# Editing a nanobody against an ArnR1-like winged helix-turn-helix protein

Target, an ArnR1-like winged helix-turn-helix domain-containing protein from Candidatus Thermoplasmatota (possibly a single domain of it): MKKKRSKSRVVFDVLSIIAQEDKCTVSIILRRANVSYSVFKEIEENLKKKNLIEVKTNGGKSIYKITKDGKEFLKEWRKFKRLMELYGLEP

Starting nanobody (VHH): QVQLQESGGGLVQPGGSLRLSCAASGSISSMNALGWYRQAPGKQRELVAAIDSDDGAAYADSVKGRFTISRDNAKNTVYLQMNSLKPEDTAVYYCTAINNDLLSLYWGQGTQVTVSS

The two are predicted to dock like this:
Amino acid sequence: MKKKRSKSRVVFDVLSIIAQEDKCTVSIILRRANVSYSVFKEIEENLKKKNLIEVKTNGGKSIYKITKDGKEFLKEWRKFKRLMELYGLEP
Amino acid sequence: QVQLQESGGGLVQPGGSLRLSCAASGSISSMNALGWYRQAPGKQRELVAAIDSDDGAAYADSVKGRFTISRDNAKNTVYLQMNSLKPEDTAVYYCTAINNDLLSLYWGQGTQVTVSS
């Protein structure tokens, strides 16, 4: 049985995938971040509220993109994670 | 909203010590990580110390063994004890906090540290 990721790690993974994918869809996020739809919708709501992502819907298909604020947040979060992981710590 | 305010910077001779303080306007116990960045003239910001909610601490190689990050949750204050200071430690030091649940990153205004003979 694999160890369950922390909530913060799940959010980090979701945001990283959105930053990484050229045409990021819900199905890509669910698969790559290994999260349920309900967990993702909670994360999405918070990310949108903080203006870290934007969503464009065309023909019932949603495409997710990271914002400038989201890139900044992710950049600084990665610096914390990188340093702390060297010591076996997770933010 | 949490606001961070640094103090304790100043001019010190090589080999000297300084203790930086960072007062928060709200609870720091809920933060996933607190840290100290520094930025020297013409350089990018560098994260030099971080501490988690369990007081687990991490340091950049450039300051390991000389700097110590700590915190006092009751006073909502983060500290950076800087010992054996070198001229290359000269920078503006910024206190930071990250709350992953609120998806928020907070920055202080910065305090100048100058190490000069």
């Amino acid at each position: 049985m694999k160890k369950k990721r922390s909530k913060s790690r799940v959010v980090f993974d979701v945001l990283s995938i959105i930053a990484q994918e050229d045409k990021c869809t819900v199905s890509i996020i669910l698969r790559r971040a290994n999260v349920s739809y309900s967990v993702f919708k909670e994360i999405e709501e918070n990310l949108k509220k903080k203006n870290l992502i934007e969503v464009k819907t065309n023909g019932g298909k949603s495409i997710y993109k990271i914002t400038k604020d989201g890139k900044e947040f992710l950049k600084e979060w990665r610096k914390f994670k990188r340093l702390m992981e060297l010591y076996g710590l997770e933010p | 909203q949490v606001q961070l305010q640094e103090s304790g910077g100043g001019l010190v001779q090589p080999g000297g010590s300084l203790r930086l303080s960072c007062a928060a306007s709200g609870s720091i116990s809920s933060m996933n990580a607190l840290g100290w960045y520094r930025q020297a003239p013409g350089k990018q910001r560098e994260l030099v110390a971080a501490i988690d909610s369990d007081d687990g601490a991490a340091y950049a190689d450039s300051v390991k063994g000389r700097f110590t990050i700590s915190r006092d949750n009751a006073k909502n204050t983060v500290y950076l004890q800087m010992n054996s200071l070198k001229p290359e430690d000269t920078a503006v030091y910024y206190c930071t906090a990250i709350n992953n649940d609120l998806l928020s990153l907070y920055w202080g205004q910065g305090t100048q540290v100058t190490v000069s003979s």

The site centred on a target helix bearing Phe73, Glu76, Trp77, Phe80, Leu83, Met84 and Tyr87, flanked by Ser8 and a patch around Lys50. All three nanobody CDR loops and several framework residues met this largely hydrophobic surface. Residues are numbered sequentially along each chain, not by an antibody scheme.

Effects on binding were inferred from computed structures of the complex and their evaluation, not measured. Each trial was made on the best design so far, called the reference.

## Trial 1. Binder positions 33, 34 and 56

With isoleucine in place of Ala33, valine in place of Leu34 and phenylalanine in place of Gly56, the modelled interface deteriorated sharply. No reliable binding arrangement emerged. In the reference, CDR1 Ala33 lay against target Phe80 and Met84, while Leu34 and Gly56 only grazed the target. The loss could not be assigned to any one edit.

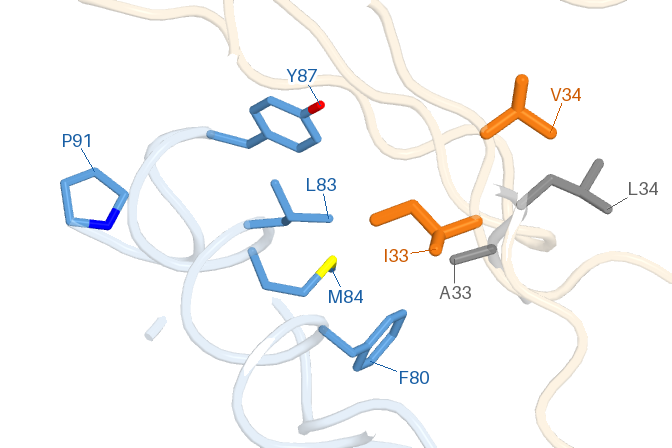
Isoleucine in place of Ala33 and valine in place of Leu34 near target Phe80 and Met84, with old side chains gray, new ones orange and target residues blue. These views use one predicted model apiece and draw its polar contacts as dashes; the text counts only contacts that most of the models share.

## Trial 2. Binder positions 34, 58 and 100

Phenylalanine in place of Leu34, asparagine in place of Ala58 and aspartate in place of Asn100 caused a large deterioration of the modelled interface. The complex could not be placed with confidence. CDR2 Ala58 had sat against target Leu83, Met84 and Tyr87, where a polar amide may be costly to bury, although the other edits could also have been responsible.

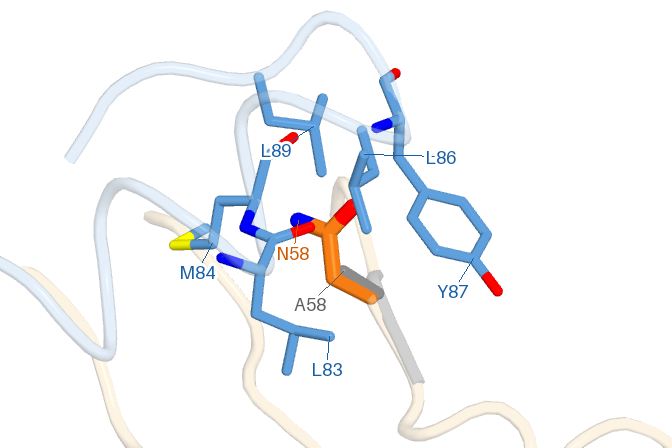
Asparagine in place of Ala58, overlaid on the earlier pose near target Leu83, Met84 and Tyr87.

## Trial 3. Binder position 33

With tyrosine in place of Ala33, the modelled interface improved. The tyrosine kept the contacts with target Phe80 and Met84, reached Trp77 and formed a hydrogen bond to Glu90. Its ring plausibly covered more hydrophobic surface while offering a hydroxyl to the acidic residue nearby.

Elsewhere, binder Lys64, Ile98 and Leu105 gained contacts with target Tyr87, Glu76 and Glu72, respectively, and binder Ala50 left target Met84. This variant became the reference.

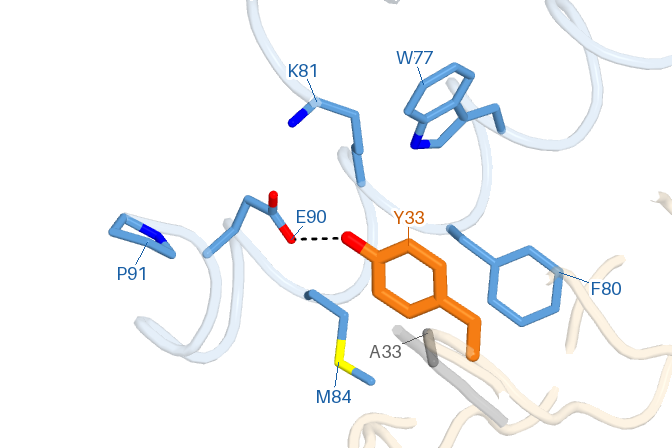
Tyrosine in place of Ala33 among target Trp77, Phe80, Met84 and Glu90.

## Trial 4. Binder position 104

Leucine in place of Ser104 made the modelled interface deteriorate. Both side chains at this CDR3 position only skimmed target Lys50 and Phe73, so the added bulk brought no new packing. The backbone hydrogen bond from binder Leu102 to target Lys50 disappeared, suggesting a small disturbance of the loop.

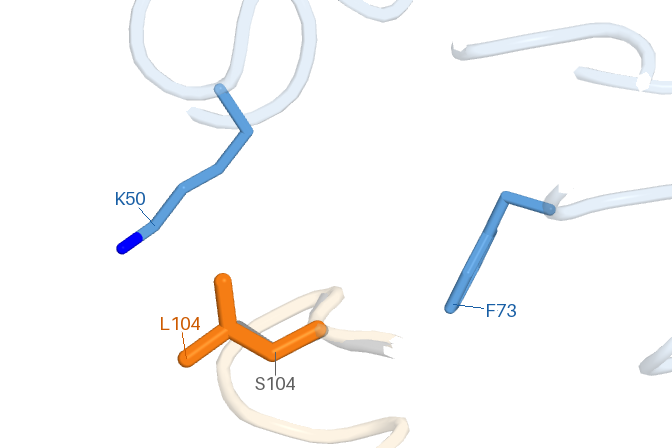
Leucine in place of Ser104 beside target Lys50 and Phe73.

## Trial 5. Binder position 98

Arginine in place of Ile98 led to a severe deterioration of the modelled interface. The prediction no longer settled on a dependable complex. The CDR3 isoleucine had nestled among target Phe73, Glu76, Trp77 and Phe80. Although Glu76 offered an opposite charge, this mostly aromatic pocket probably suited a compact hydrophobic group better than a long, charged one.

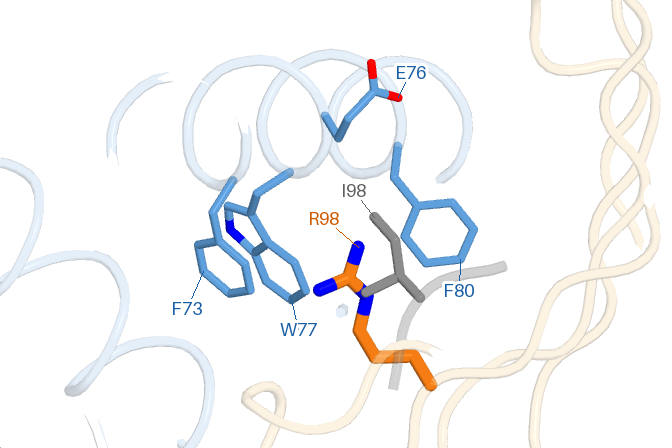
Arginine in place of Ile98 near target Phe73, Glu76, Trp77 and Phe80.

## Trial 6. Binder position 102

Given phenylalanine in place of Leu102, the modelled interface deteriorated. The backbone hydrogen bond to target Lys50 survived, but the ring found no partner, and binder Lys64 lost its contact with target Tyr87. These changes did not clearly explain the decline.

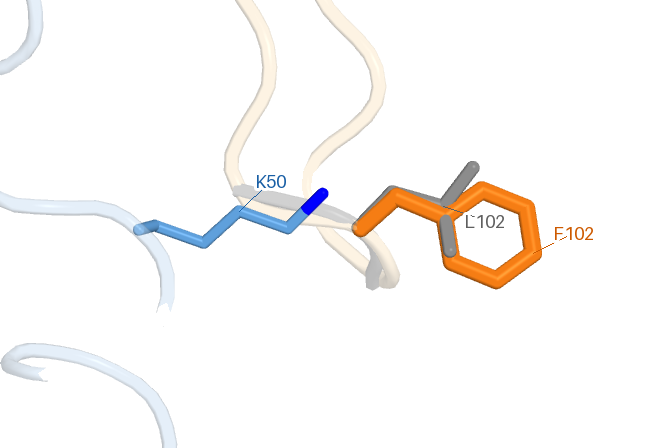
Phenylalanine in place of Leu102 beside target Lys50.

## Trial 7. Binder positions 33, 34 and 100

Valine in place of Tyr33, methionine in place of Leu34 and leucine in place of Asn100 together made the modelled interface deteriorate. The valine touched target Trp77, Phe80 and Pro91 but gave up Met84 and the Glu90 hydrogen bond. The methionine remained peripheral. The leucine lay against target Ser8, Phe73 and Trp77, without the asparagine's hydrogen bond to Trp77.

Binder Trp107 also lost a hydrogen bond to target Glu72. The missing polar interactions may have outweighed the new packing, but the edits were not separated.

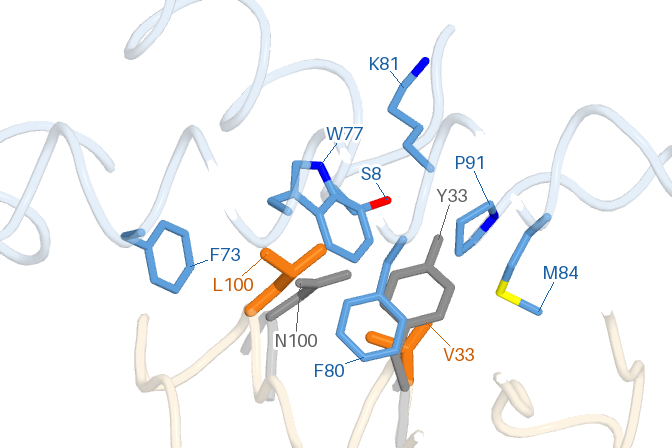
Valine in place of Tyr33 and leucine in place of Asn100 near target Ser8, Phe73, Trp77, Phe80 and Pro91.

## Trial 8. Binder position 57

Threonine in place of Ala57 left the modelled interface essentially unchanged. Either residue merely brushed target Tyr87 and Leu89, consistent with a tolerant position at the rim. Binder Leu103 lost contact with target Leu52 at no evident cost, and the reference was retained.

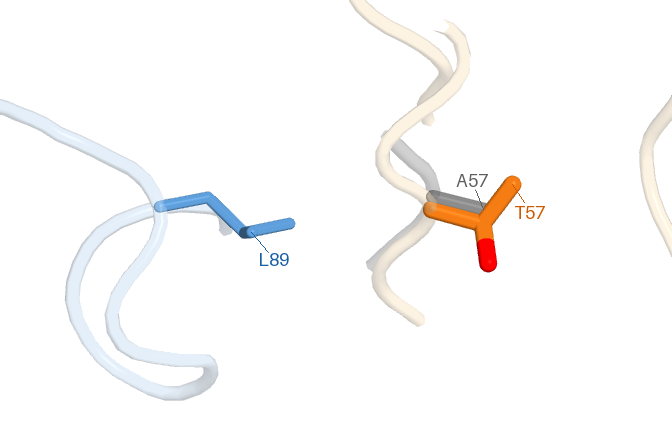
Threonine in place of Ala57 beside target Leu89.

## Trial 9. Binder positions 33, 58 and 59

The combination of phenylalanine in place of Tyr33, tryptophan in place of Ala58 and valine in place of Tyr59 made the modelled interface deteriorate greatly. No trustworthy docked structure was obtained. Phenylalanine lacked the hydroxyl for target Glu90, tryptophan may have crowded Leu83, Met84 and Tyr87, and valine removed a ring that had rested against Tyr87. Any of these could have contributed.

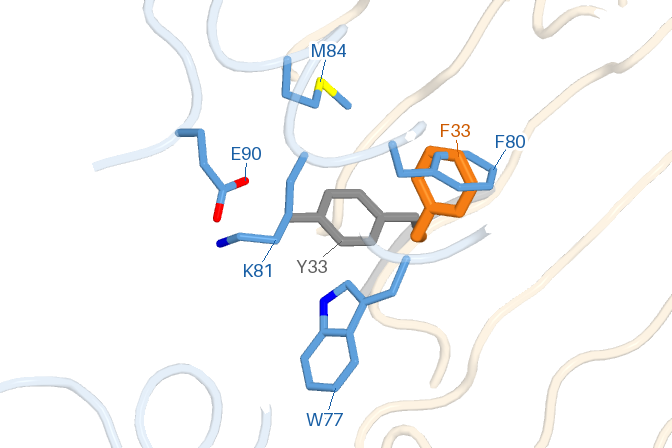
Phenylalanine in place of Tyr33, overlaid on the earlier pose near target Trp77, Phe80, Met84 and Glu90.

## Trial 10. Binder position 56

With serine in place of Gly56, the modelled interface deteriorated. The CDR2 glycine had only approached target Met84 and Leu89, whereas the serine made firmer contact with Leu89. That gain did not account for the result; the loop may have depended on backbone angles that glycine adopts more easily.

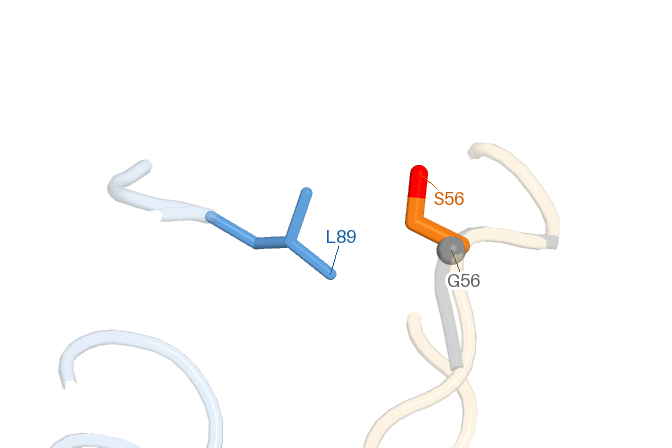
Serine in place of Gly56 beside target Leu89.

## Trial 11. Binder position 33

Arginine in place of Tyr33 produced a steep deterioration of the modelled interface. It lay along target Trp77, Phe80 and Pro91 and hydrogen-bonded to the backbone of Glu90 and Pro91, but lost Met84. Binder Asn100 also lost its hydrogen bond to target Trp77, and binder Ile98 drew away from target Glu76. Backbone hydrogen bonds apparently could not compensate for removing an aromatic ring from this hydrophobic patch.

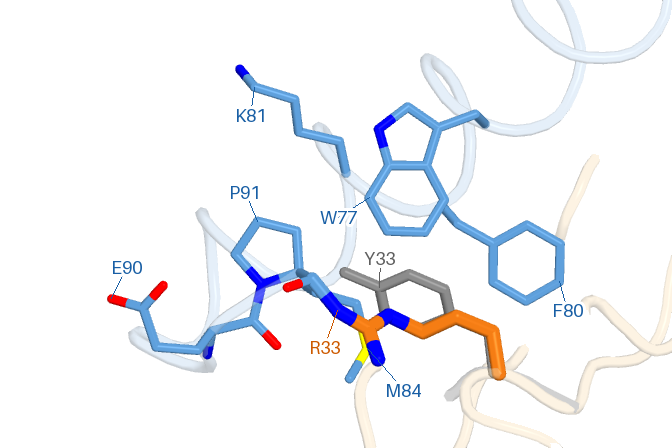
Arginine in place of Tyr33 among target Trp77, Phe80, Met84, Glu90 and Pro91.

## Trial 12. Binder positions 52, 100 and 102

With asparagine in place of Asp52, tyrosine in place of Asn100 and glutamate in place of Leu102, the modelled interface improved. The asparagine kept the contact with target Met84 while removing a charge beside it. The tyrosine exchanged a hydrogen bond to target Trp77 for broader packing across Ser8 and Trp77. The glutamate stayed only loosely near target Lys50, and the backbone hydrogen bond there was lost.

Less charge at position 52 and more hydrophobic surface at 100 were plausible benefits, but neither was isolated. All three edits entered the reference, alongside Tyr33.

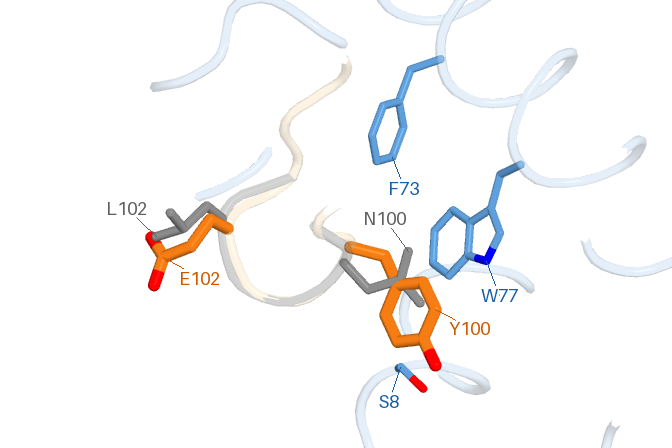
Tyrosine in place of Asn100 and glutamate in place of Leu102, with target Ser8, Phe73 and Trp77.

## Trial 13. Binder positions 34, 35 and 102

Tyrosine in place of both Leu34 and Gly35, with aspartate in place of Glu102, made the modelled interface deteriorate markedly. The new Tyr35 hydrogen-bonded to target Glu76 and pressed against Phe80, while positions 34 and 102 remained marginal. Despite further new hydrogen bonds elsewhere, binder Tyr33 lost target Lys81 and Met84, and binder Tyr37 lost target Lys79. The added CDR1 bulk may have displaced these neighbours.

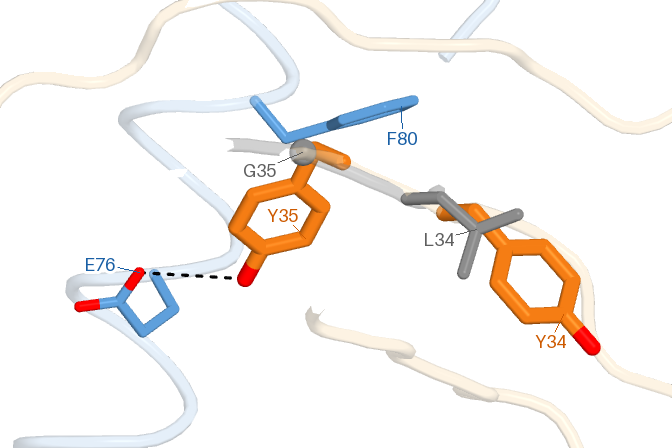
Tyrosines in place of Leu34 and Gly35 near target Glu76 and Phe80.

## Trial 14. Binder positions 52, 100 and 101

After threonine was put in place of Asn52, leucine in place of Tyr100 and glutamate in place of Asp101, the modelled interface held steady. The threonine still met target Met84, and the leucine still covered Ser8 and Trp77. Position 101 went from a faint contact with Ser8 to no stable contact. Positions 52 and 100 thus appeared to accept more than one uncharged side chain. The reference was kept.

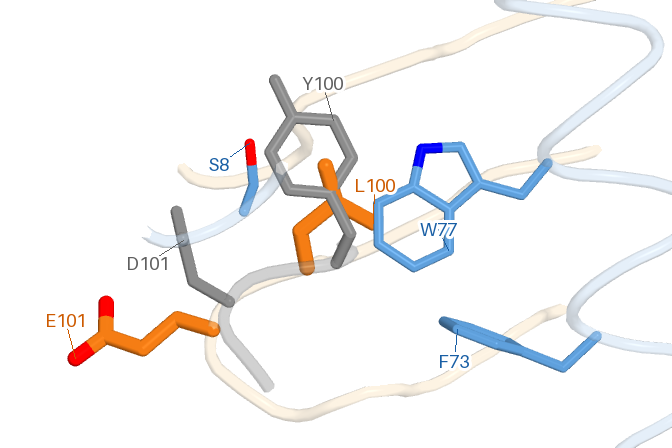
Leucine in place of Tyr100 and glutamate in place of Asp101 near target Ser8, Phe73 and Trp77.

## Trial 15. Binder positions 33, 103 and 105

Phenylalanine in place of Tyr33, asparagine in place of Leu103 and tyrosine in place of Leu105 brought a large deterioration of the modelled interface. The phenylalanine kept target Phe80 and Met84 but had no hydrogen bond to Glu90. Binder Leu103 had filled a pocket of target Asn46, Leu47, Lys50, Leu52 and Phe73, of which the asparagine reached only Leu47 and Phe73.

The new tyrosine retained target Phe73 but lost Glu72 and Glu76, as did binder Trp107. The losses were too widespread to attribute to one edit.

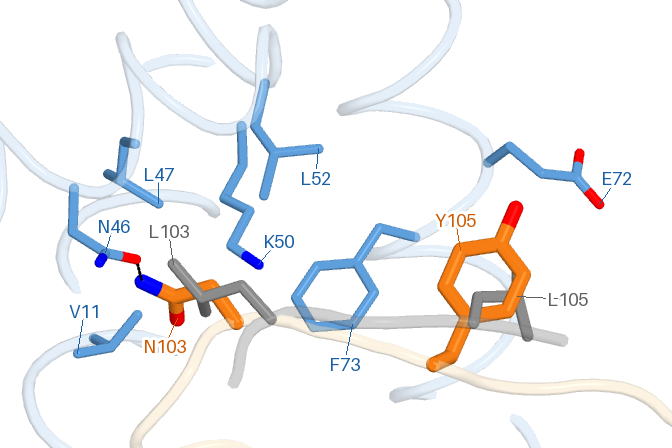
Asparagine in place of Leu103 and tyrosine in place of Leu105 near target Asn46, Leu47, Lys50, Leu52, Glu72 and Phe73.

## Trial 16. Binder positions 52, 103 and 105

With leucine in place of Asn52, alanine in place of Leu103 and proline in place of Leu105, the modelled interface deteriorated severely. The binder's placement became uncertain. Alanine was probably too short for the pocket beside target Phe73, and proline may have distorted CDR3. The effect of the leucine near target Met84 could not be distinguished.

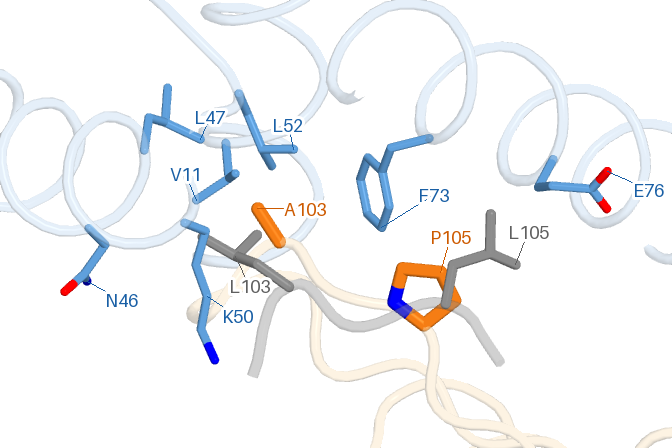
Alanine in place of Leu103 and proline in place of Leu105 near target Leu47, Lys50, Leu52, Phe73 and Glu76.

## The final design and what the target favors

The best design came from trial 12 and carried Tyr33, Asn52, Tyr100 and Glu102. Its modelled interface was confidently predicted and far better than the starting one.

Final nanobody: QVQLQESGGGLVQPGGSLRLSCAASGSISSMNYLGWYRQAPGKQRELVAAINSDDGAAYADSVKGRFTISRDNAKNTVYLQMNSLKPEDTAVYYCTAINYDELSLYWGQGTQVTVSS

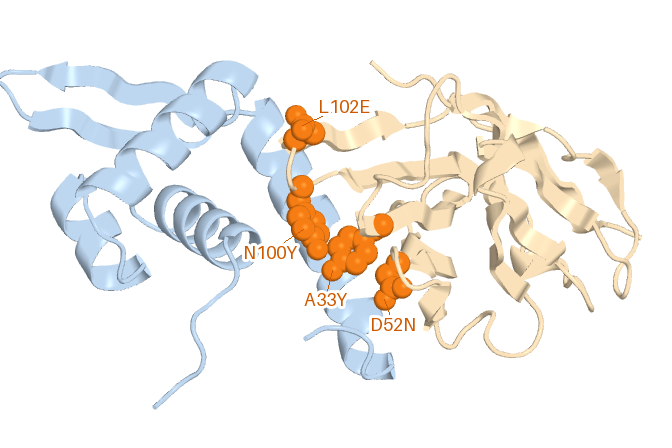
The final complex, with the target pale blue, the binder pale orange and side chains that differ from the start as orange spheres.

The predictions favored hydrophobic coverage of the target helix from Phe73 to Tyr87, with hydrogen bonds to its flanking glutamates. The clearest preferences were tyrosine at binder position 33, spanning target Phe80, Met84 and Glu90, and isoleucine at 98 in the aromatic pocket. Arginine was strongly disfavored at both.

Combined edits suggested keeping binder Leu103 and Leu105 around target Phe73, a small Ala58 and aromatic Tyr59 near target Tyr87, an uncharged residue at 52, and tyrosine or leucine at 100. Framework Tyr37, Leu47 and Trp107 also carried the modelled interface but were never varied.

The predictions argued against added bulk at binder positions 56 and 104, an aromatic ring at 102 and, less directly, large residues at 34 and 35. New contacts were not enough in themselves, particularly when they came at the expense of the packing around target Phe80 and Met84.